# Shaping a minibinder against an arrestin-like domain

The surface this binder covered was made mostly of loops. One offered a lysine, a glycine and an aspartate in a row, and another carried exposed leucine, tyrosine and isoleucine side chains. Beside them lay a largely hydrophobic patch of β-strand. This was our site on the target, an arrestin-like N-terminal domain-containing protein from Planctomycetia.

The target sequence: MMEPLISLTIRDPHHVFRPGEILECEHQIDAVGPGEVKAIESSVLWWTEGKGDEDFGVHYFERRTAGDADEGDLRTLHRFQTALPNSPLTYEGRIVKIHWCVRVRVFLRQGKEAFFEYPFRLGDHTGITPAAQPTESESTDDE

The starting minibinder, 72 residues long: SRRYKFAFENSNGSYFVFKFSEDELREAVKAELEGVSDARVDRIVAKLIELADEAAGAGTVVNLEAVLAQYQ

Backbone model:
């Protein structure tokens, strides 16, 4: 029995983004029959690793379900995009690390699922902060 | 059960804040300061807690790695 093949790509192969840049992703599911995919969840998320509180956040989330009026065949090429936030940034400390990835989860018939994660880095560069622009105060319902 | 806030500085100068229990601070000190005795770790943790409490009262947050660098 072959497992589904999840092809997930990020448009910029360097895997390093600045805050506010658009992350563009596409995915395609192969090696499964017509109608075997019940749902696909796509997310852009971060998590911490290290000596403090465990924490995580989902910056972008999309669920596509078989049978929704406009979805058609979930296996075909699908694109999504999101503007990346100002925080948290990727961090590679001895005490705490912060990681980012794009994750695609595929839900199949018979209760089976598969997933694929594509790591990337947010704000991992040294250098001069871009020239100041008018910015909103951090307005958030982000919890 | 008590948690303490500390700041970390990104390479671009921005900050983020993370919370630690006392035991997690102990582990953080051990990760940064190789070969330090348990007694010294305890004293540094006590100082970190004192600094965190003072900072909270002042509406600020202590940079954890900067403080630990003083003990290198």
């Amino acid at each position: 029995m072959m497992e589904p093949l999840i092809s997930l790509t990020i448009r910029d192969p360097h895997h390093v983004f600045r805050p506010g840049e658009i992350l563009e992703c596409e995915h395609q599911i192969d090696a499964v029959g017509p109608g075997e995919v019940k749902a696909i969840e796509s997310s852009v998320l971060w998590w911490t690793e290290g000596k403090g509180d465990e924490d995580f956040g989902v910056h972008y989330f999309e669920r596509r379900t078989a049978g929704d009026a406009d979805e058609g065949d979930l296996r075909t090429l699908h694109r999504f995009q999101t503007a990346l936030p100002n925080s948290p940034l990727t961090y590679e400390g001895r005490i705490v690390k912060i990681h980012w990835c794009v994750r695609v989860r595929v839900f199949l018939r018979q209760g089976k699922e598969a997933f694929f994660e594509y790591p990337f880095r947010l704000g991992d560069h040294t250098g001069i902060t871009p020239a100041a622009q008018p910015t909103e105060s951090e307005s958030t319902d982000d919890e | 059960s008590r948690r303490y806030k500390f700041a970390f500085e990104n390479s671009n100068g921005s900050y983020f804040v993370f919370k630690f229990s006392e035991d997690e601070l102990r582990e953080a000190v051990k990760a940064e300061l190789e070969g330090v005795s348990d007694a010294r770790v305890d004293r540094i943790v006590a100082k970190l807690i004192e600094l965190a409490d003072e900072a909270a009262g002042a509406g600020t947050v202590v940079n954890l790695e900067a403080v630990l660098a003083q003990y290198q």

Nothing was tested at the bench; a model predicted every structure and every effect on binding.

The binder approached with two strands, which presented F8, F16, F18 and F20 to the target, while its first and third helices closed around the target's I95. At each step, a script made one or two changes to the incumbent, the best design up to that point, and the variant was compared with it.

## The patch around the target's Y91 and I95

The first step combined F16M, in the binder's second strand, with E65R, in its third helix, and the pair was predicted to destabilize the complex severely. F16 had rested against the target's Y91 and I98, and E65 had formed a hydrogen bond with that same tyrosine. Afterward the binder could not be placed with confidence, so there were no new contacts to read. Methionine lacks the flat ring of phenylalanine, and arginine replaces a hydrogen-bond acceptor with a long, positively charged donor. Either could have undermined the hold on Y91.

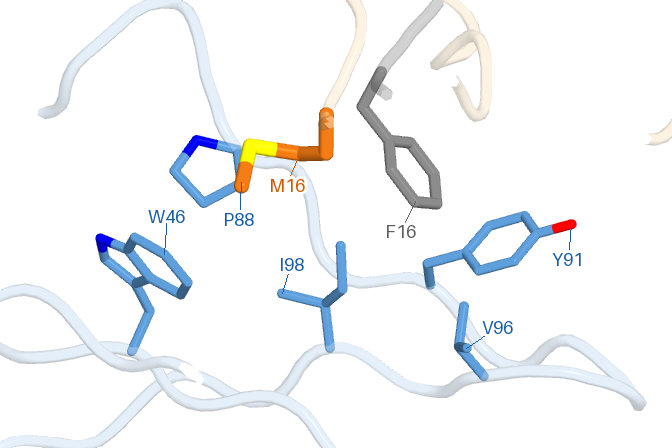
F16M beside target W46, P88, Y91, V96 and I98, with the old side chain in gray, the new one in orange and target residues in blue. Throughout, dashed lines are the polar contacts of just the one model drawn; the discussion ignores those that don't recur across predictions.

Next came A28K, in the first helix, which gave a far poorer predicted binder. The alanine's methyl group had been tucked against the target's K51 and I95, and with lysine no reliable arrangement emerged. A long side chain probably had too little room here, and its positive charge would have made an awkward neighbor for K51.

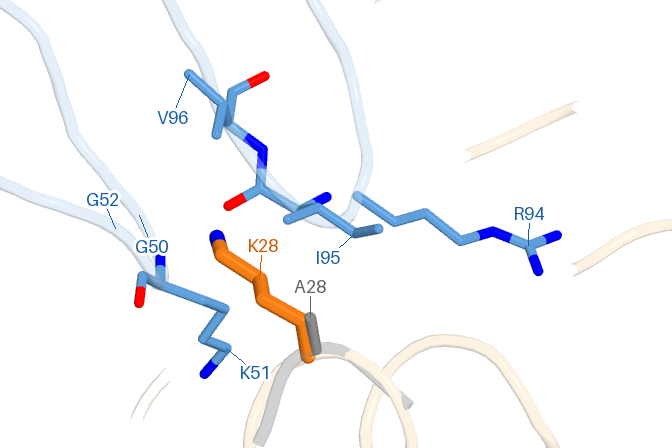
A28K overlaid on the earlier design's pose, among target G50, K51, G52, R94, I95 and V96.

In the third helix, L64Y was predicted to be highly damaging. Leucine had made a simple hydrophobic contact with the target's I95, whereas the tyrosine variant had no dependable position on the target. A plausible reading was that a larger, rigid ring with a polar tip could not fit where the leucine had.

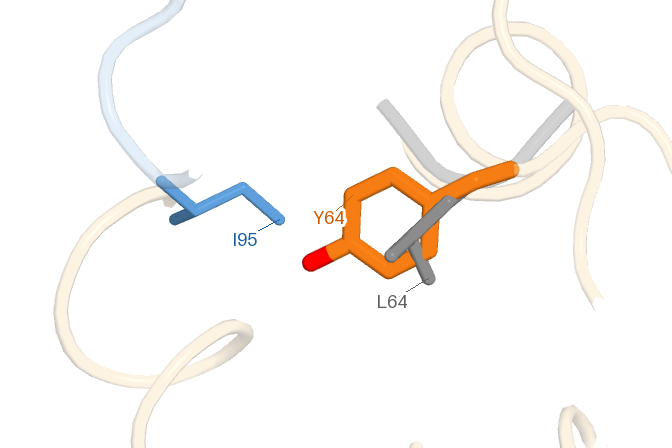
L64Y and the target's I95.

One turn along that helix, L68I was predicted to be tolerated, with no real gain or loss. Leucine only grazed the target's I95, and isoleucine did the same. Moving a branch on so peripheral a side chain apparently mattered little, and the starting design remained the incumbent.

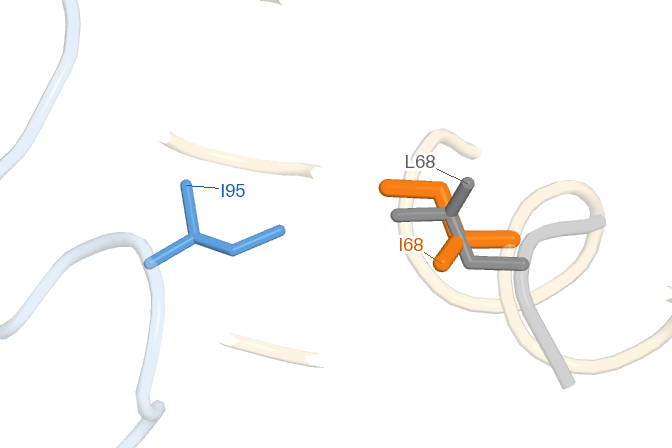
L68I and the target's I95.

## The target's L89 and D53 loops

The following step paired N10Q, in the first strand, with V17H, in the second, and this variant was predicted to bind better. N10 had leaned on the target's L89. Glutamine kept that contact and added a hydrogen bond to the L89 backbone, while the binder shifted on the surface. Its extra methylene may have brought the amide within reach of the main chain. Binder position 17 made no lasting contact as either valine or histidine, which made Q10 the easier explanation, although the two changes were never separated. Both were carried forward in the new incumbent.

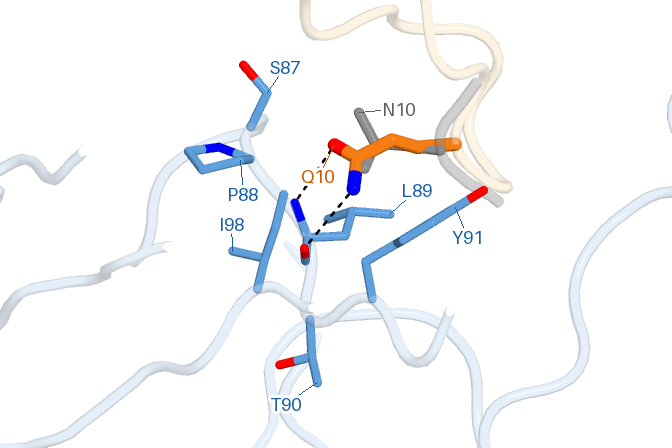
N10Q near target S87, P88, L89, T90, Y91 and I98, with the earlier binder overlaid on the variant's pose.

K19R, in the second strand, was expected to leave affinity about where it was. Lysine and arginine made the same hydrogen bond from their own backbone to the backbone of the target's D53. Such a bond does not involve the side chain, which probably explained the indifference to this conservative swap. The incumbent kept K19.

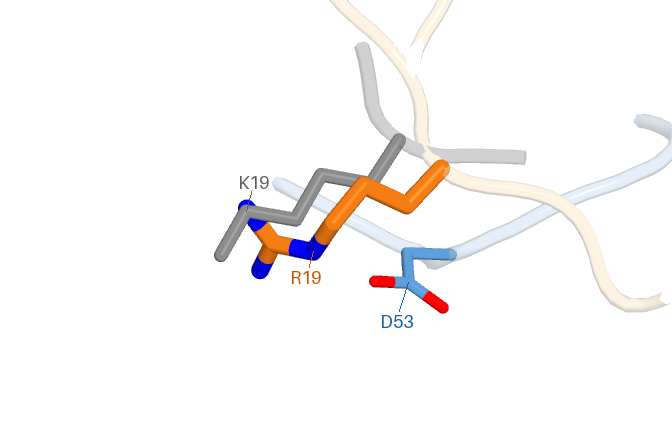
K19R and the target's D53.

Then E24Q, in the first helix, was predicted to stabilize the complex. The glutamate had lain against the target's G52, with its negative charge close to that of D53. Glutamine, similar in size but neutral, hydrogen-bonded to D53 and lay against both K51 and G52. The likely benefit was that a repulsion had become an attraction. The binder also moved: its R3 settled against D53, and its F16 left the target's Y91 and picked up W46 and P88. Q24 joined the incumbent.

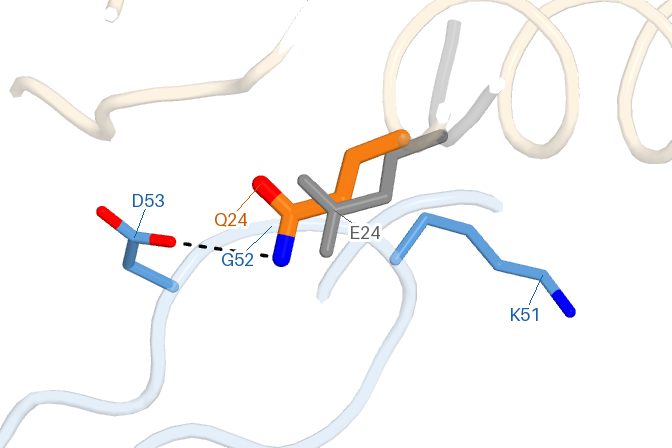
E24Q beside target K51, G52 and D53.

## The binder's aromatic face

F16S in the second strand, together with L68Q in the third helix, was expected to reduce affinity sharply. In the incumbent, the F16 ring spanned the target's W46, T48, P88 and I98, but serine scarcely reached P88 and I98. Binder position 68 stayed on the fringe of the target's I95. Elsewhere, the binder's Q10 lost contact with P88, while its E32 moved against the target's R94 and I95. Uncovering the hydrophobic patch beneath the ring seemed the main cost, though L68Q may have contributed.

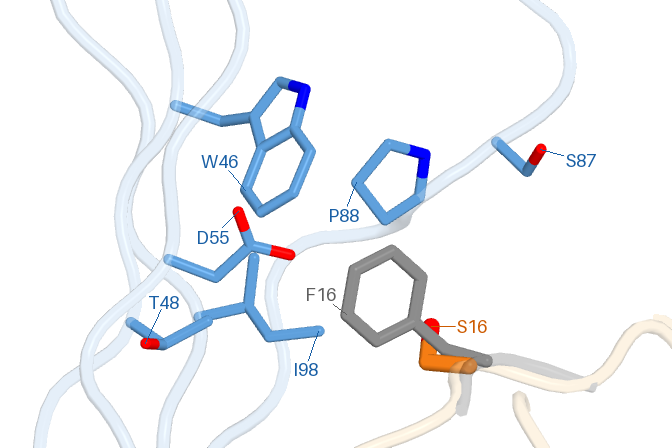
F16S among target W46, T48, D55, S87, P88 and I98.

With F20W, farther along the second strand, the design was predicted to bind much worse. Tryptophan met the same target residues as phenylalanine had: K51, G52, I95 and V96. The differences appeared around it. The binder's F18 came away from the target's T48 and V96, and its R3 no longer lay against D53. New contacts from binder E32 to target I95 and binder E65 to target Y91 did not compensate. The larger ring may have wedged neighboring parts of the interface apart.

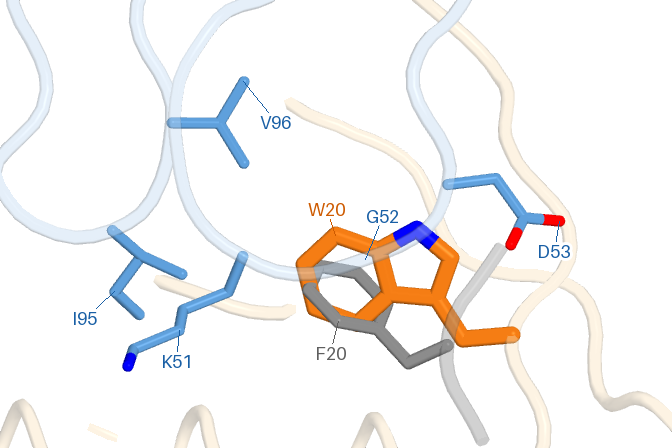
F20W among target K51, G52, D53, I95 and V96.

## The binder's first helix

The combination of E9G, in the first strand, and A28L, in the first helix, was predicted to be damaging. Binder position 9 only brushed the target's Y91, before and after. Leucine at 28 still met the target's K51 and I95, but the binder shifted, and its Q10, Q24 and L64 lost their close contacts with target P88, K51 and I95, respectively. As with lysine earlier, position 28 appeared short of space. Glycine could also have loosened the strand, so the loss could not be assigned to leucine alone.

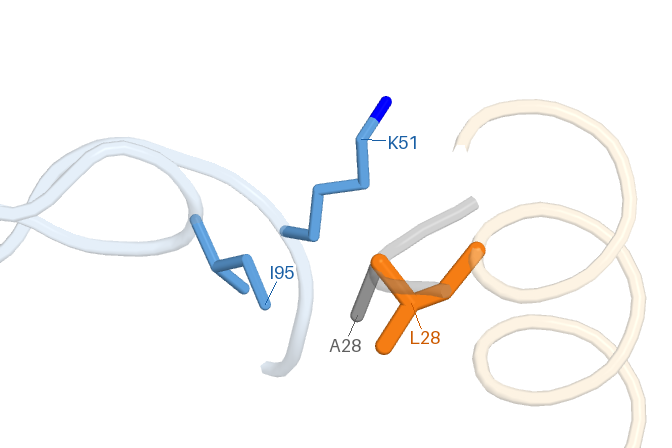
A28L beside target K51 and I95.

Next door, E27T made neither a better nor a poorer predicted binder. Glutamate had only skimmed the target's K51, whereas threonine sat against it, and the binder's E32 drew closer to target R94 and I95. The added contacts brought no evident advantage, and E27 stayed.

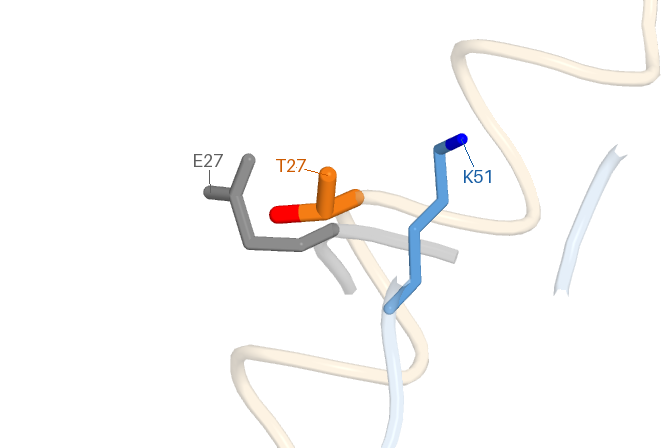
E27T and the target's K51.

S11D, in a binder loop, and E32N, in the first helix, were together predicted to be tolerated, without benefit. Position 11 remained at the margin of the target's L89 and D124. At 32, the glutamate's faint contact with target R94 and I95 gave way to a backbone hydrogen bond with R94 and a closer fit against I95. Once again, closer contact along this edge did not improve the prediction, and neither change was kept.

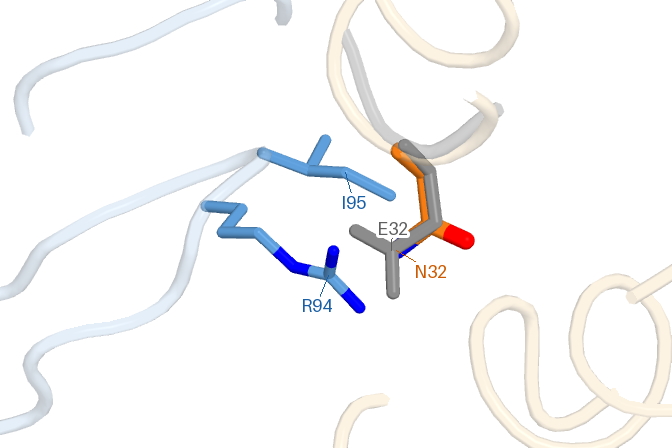
E32N beside target R94 and I95.

## The target's strands and their flanking loops

F18N, in the middle of the binder's second strand, was predicted to be advantageous. Phenylalanine had covered the target's T48, V96 and I98. Asparagine gave up those contacts and hydrogen-bonded to the backbone of the target's D53, while the binder's E65 came to rest against target Y91. Removing an aromatic ring from an interface is often costly. Here, though, the small amide may have helped secure a loop already held by binder R3, K19 and Q24, and that could have been worth more than the ring. This variant became the incumbent.

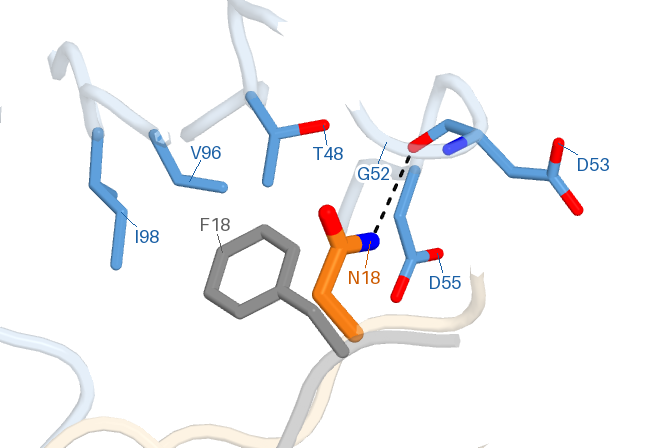
F18N among target T48, G52, D53, D55, V96 and I98.

Back on the first helix, E32Q was predicted neither to stabilize nor to destabilize the complex. Like asparagine, glutamine turned a glancing contact into a backbone hydrogen bond with the target's R94 and a snugger fit against I95. The binder's F16 exchanged target W46 and T48 for Y91 and V96, and its Q10 also reached Y91. The two arrangements seemed roughly equivalent, and the incumbent stood.

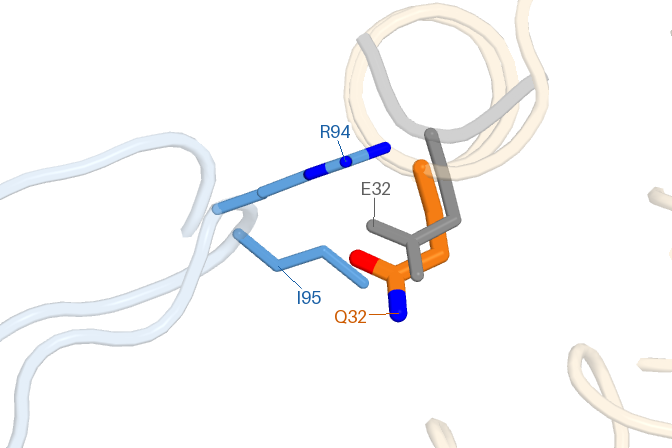
E32Q beside target R94 and I95.

A variant carrying F16R in the second strand and E65M in the third helix was a far poorer predicted binder. F16 had been lying across the target's W46, T48 and I98, and E65 had both touched and hydrogen-bonded to the target's Y91. With the two replaced, the binder's placement became too uncertain to interpret. Arginine would have brought charge to a mostly nonpolar patch, and methionine would have been a poor substitute in the hydrogen bond. Either or both could have been responsible.

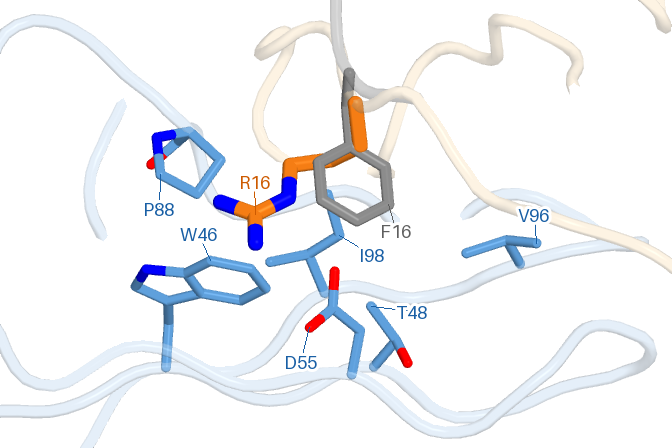
F16R overlaid on the earlier design's pose, among target W46, T48, D55, P88, V96 and I98.

R3K, near the binder's N-terminus, and E32Y, in the first helix, were expected to have little net effect on affinity. Lysine preserved the arginine's contact and salt bridge with the target's D53, suggesting that either positive side chain could serve. Tyrosine lay against target R94 and I95 and made the backbone hydrogen bond to R94 that glutamate lacked. The binder's F16 again traded W46 and T48 for Y91 and V96, and its N18 gained contact with target G52. Neither change was carried forward.

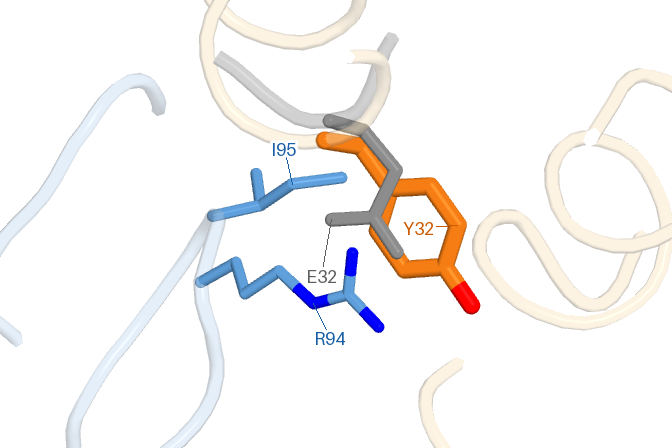
E32Y beside target R94 and I95.

N12F, in the loop between the binder's strands, was predicted to destabilize the complex greatly. Asparagine had hydrogen-bonded to the backbone of the target's N86 while resting on L89. With phenylalanine, no trustworthy complex emerged. A ring might have seemed a natural partner for that leucine, but it could not make the hydrogen bond, and it may have been too bulky or ill suited to the turn.

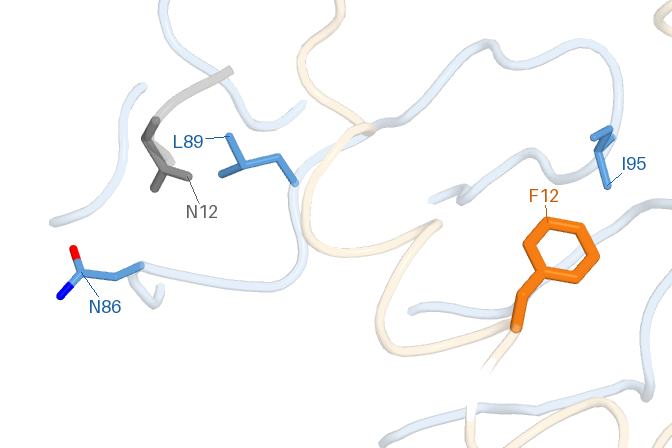
N12F overlaid on the earlier design's pose, near target N86, L89 and I95.

## The interface as a whole

The best design of the series was the incumbent established by F18N. It carried N10Q, V17H, F18N and E24Q, and it was predicted to bind far better than the starting design, in a confidently modelled complex.

Its sequence: SRRYKFAFEQSNGSYFHNKFSEDQLREAVKAELEGVSDARVDRIVAKLIELADEAAGAGTVVNLEAVLAQYQ

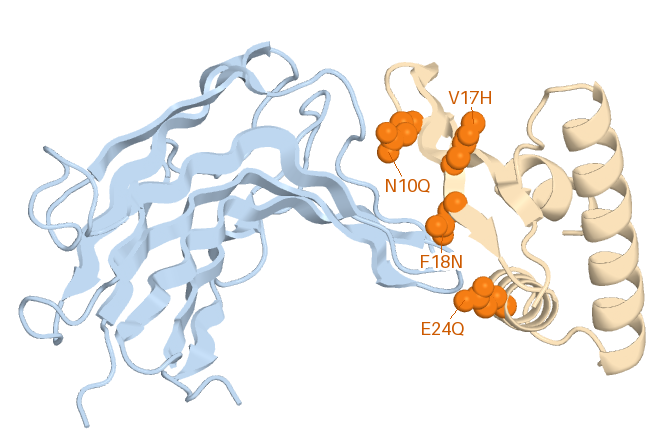
The whole final complex, with the target in pale blue, the binder in pale orange and the side chains that differ from the start as orange spheres.

So what did this target want from a binder? The predictions favored a closely fitted hydrophobic center. The binder's F8, never varied, covered target Y91, I95 and V96, and its F16 covered W46, T48 and I98. Every variant that lost F16 was predicted to bind far worse, although each carried a second change. Around the target's I95, the preferred binder residues were phenylalanine at 20, a small alanine at 28 and leucine at 64.

Around that center, the predictions favored polar side chains that could hydrogen-bond to the target's loops. Binder Q10, N12 and N18 offered amides to the backbone of target L89, N86 and D53, respectively, while binder S11 bonded to D124 and E65 to Y91. The target's D53 was best served by a neutral amide at binder position 24, alongside a positive charge at 3 and backbone pairing at 19. Binder positions 27 and 32 accepted the substitutions tried without gaining from them, as did 68 with isoleucine.

The things to avoid, by these predictions, were extra bulk at binder positions 20, 28 and 64, the loss of the ring at 16, a ring in place of the amide at 12, and a negative charge at 24, beside the target's D53.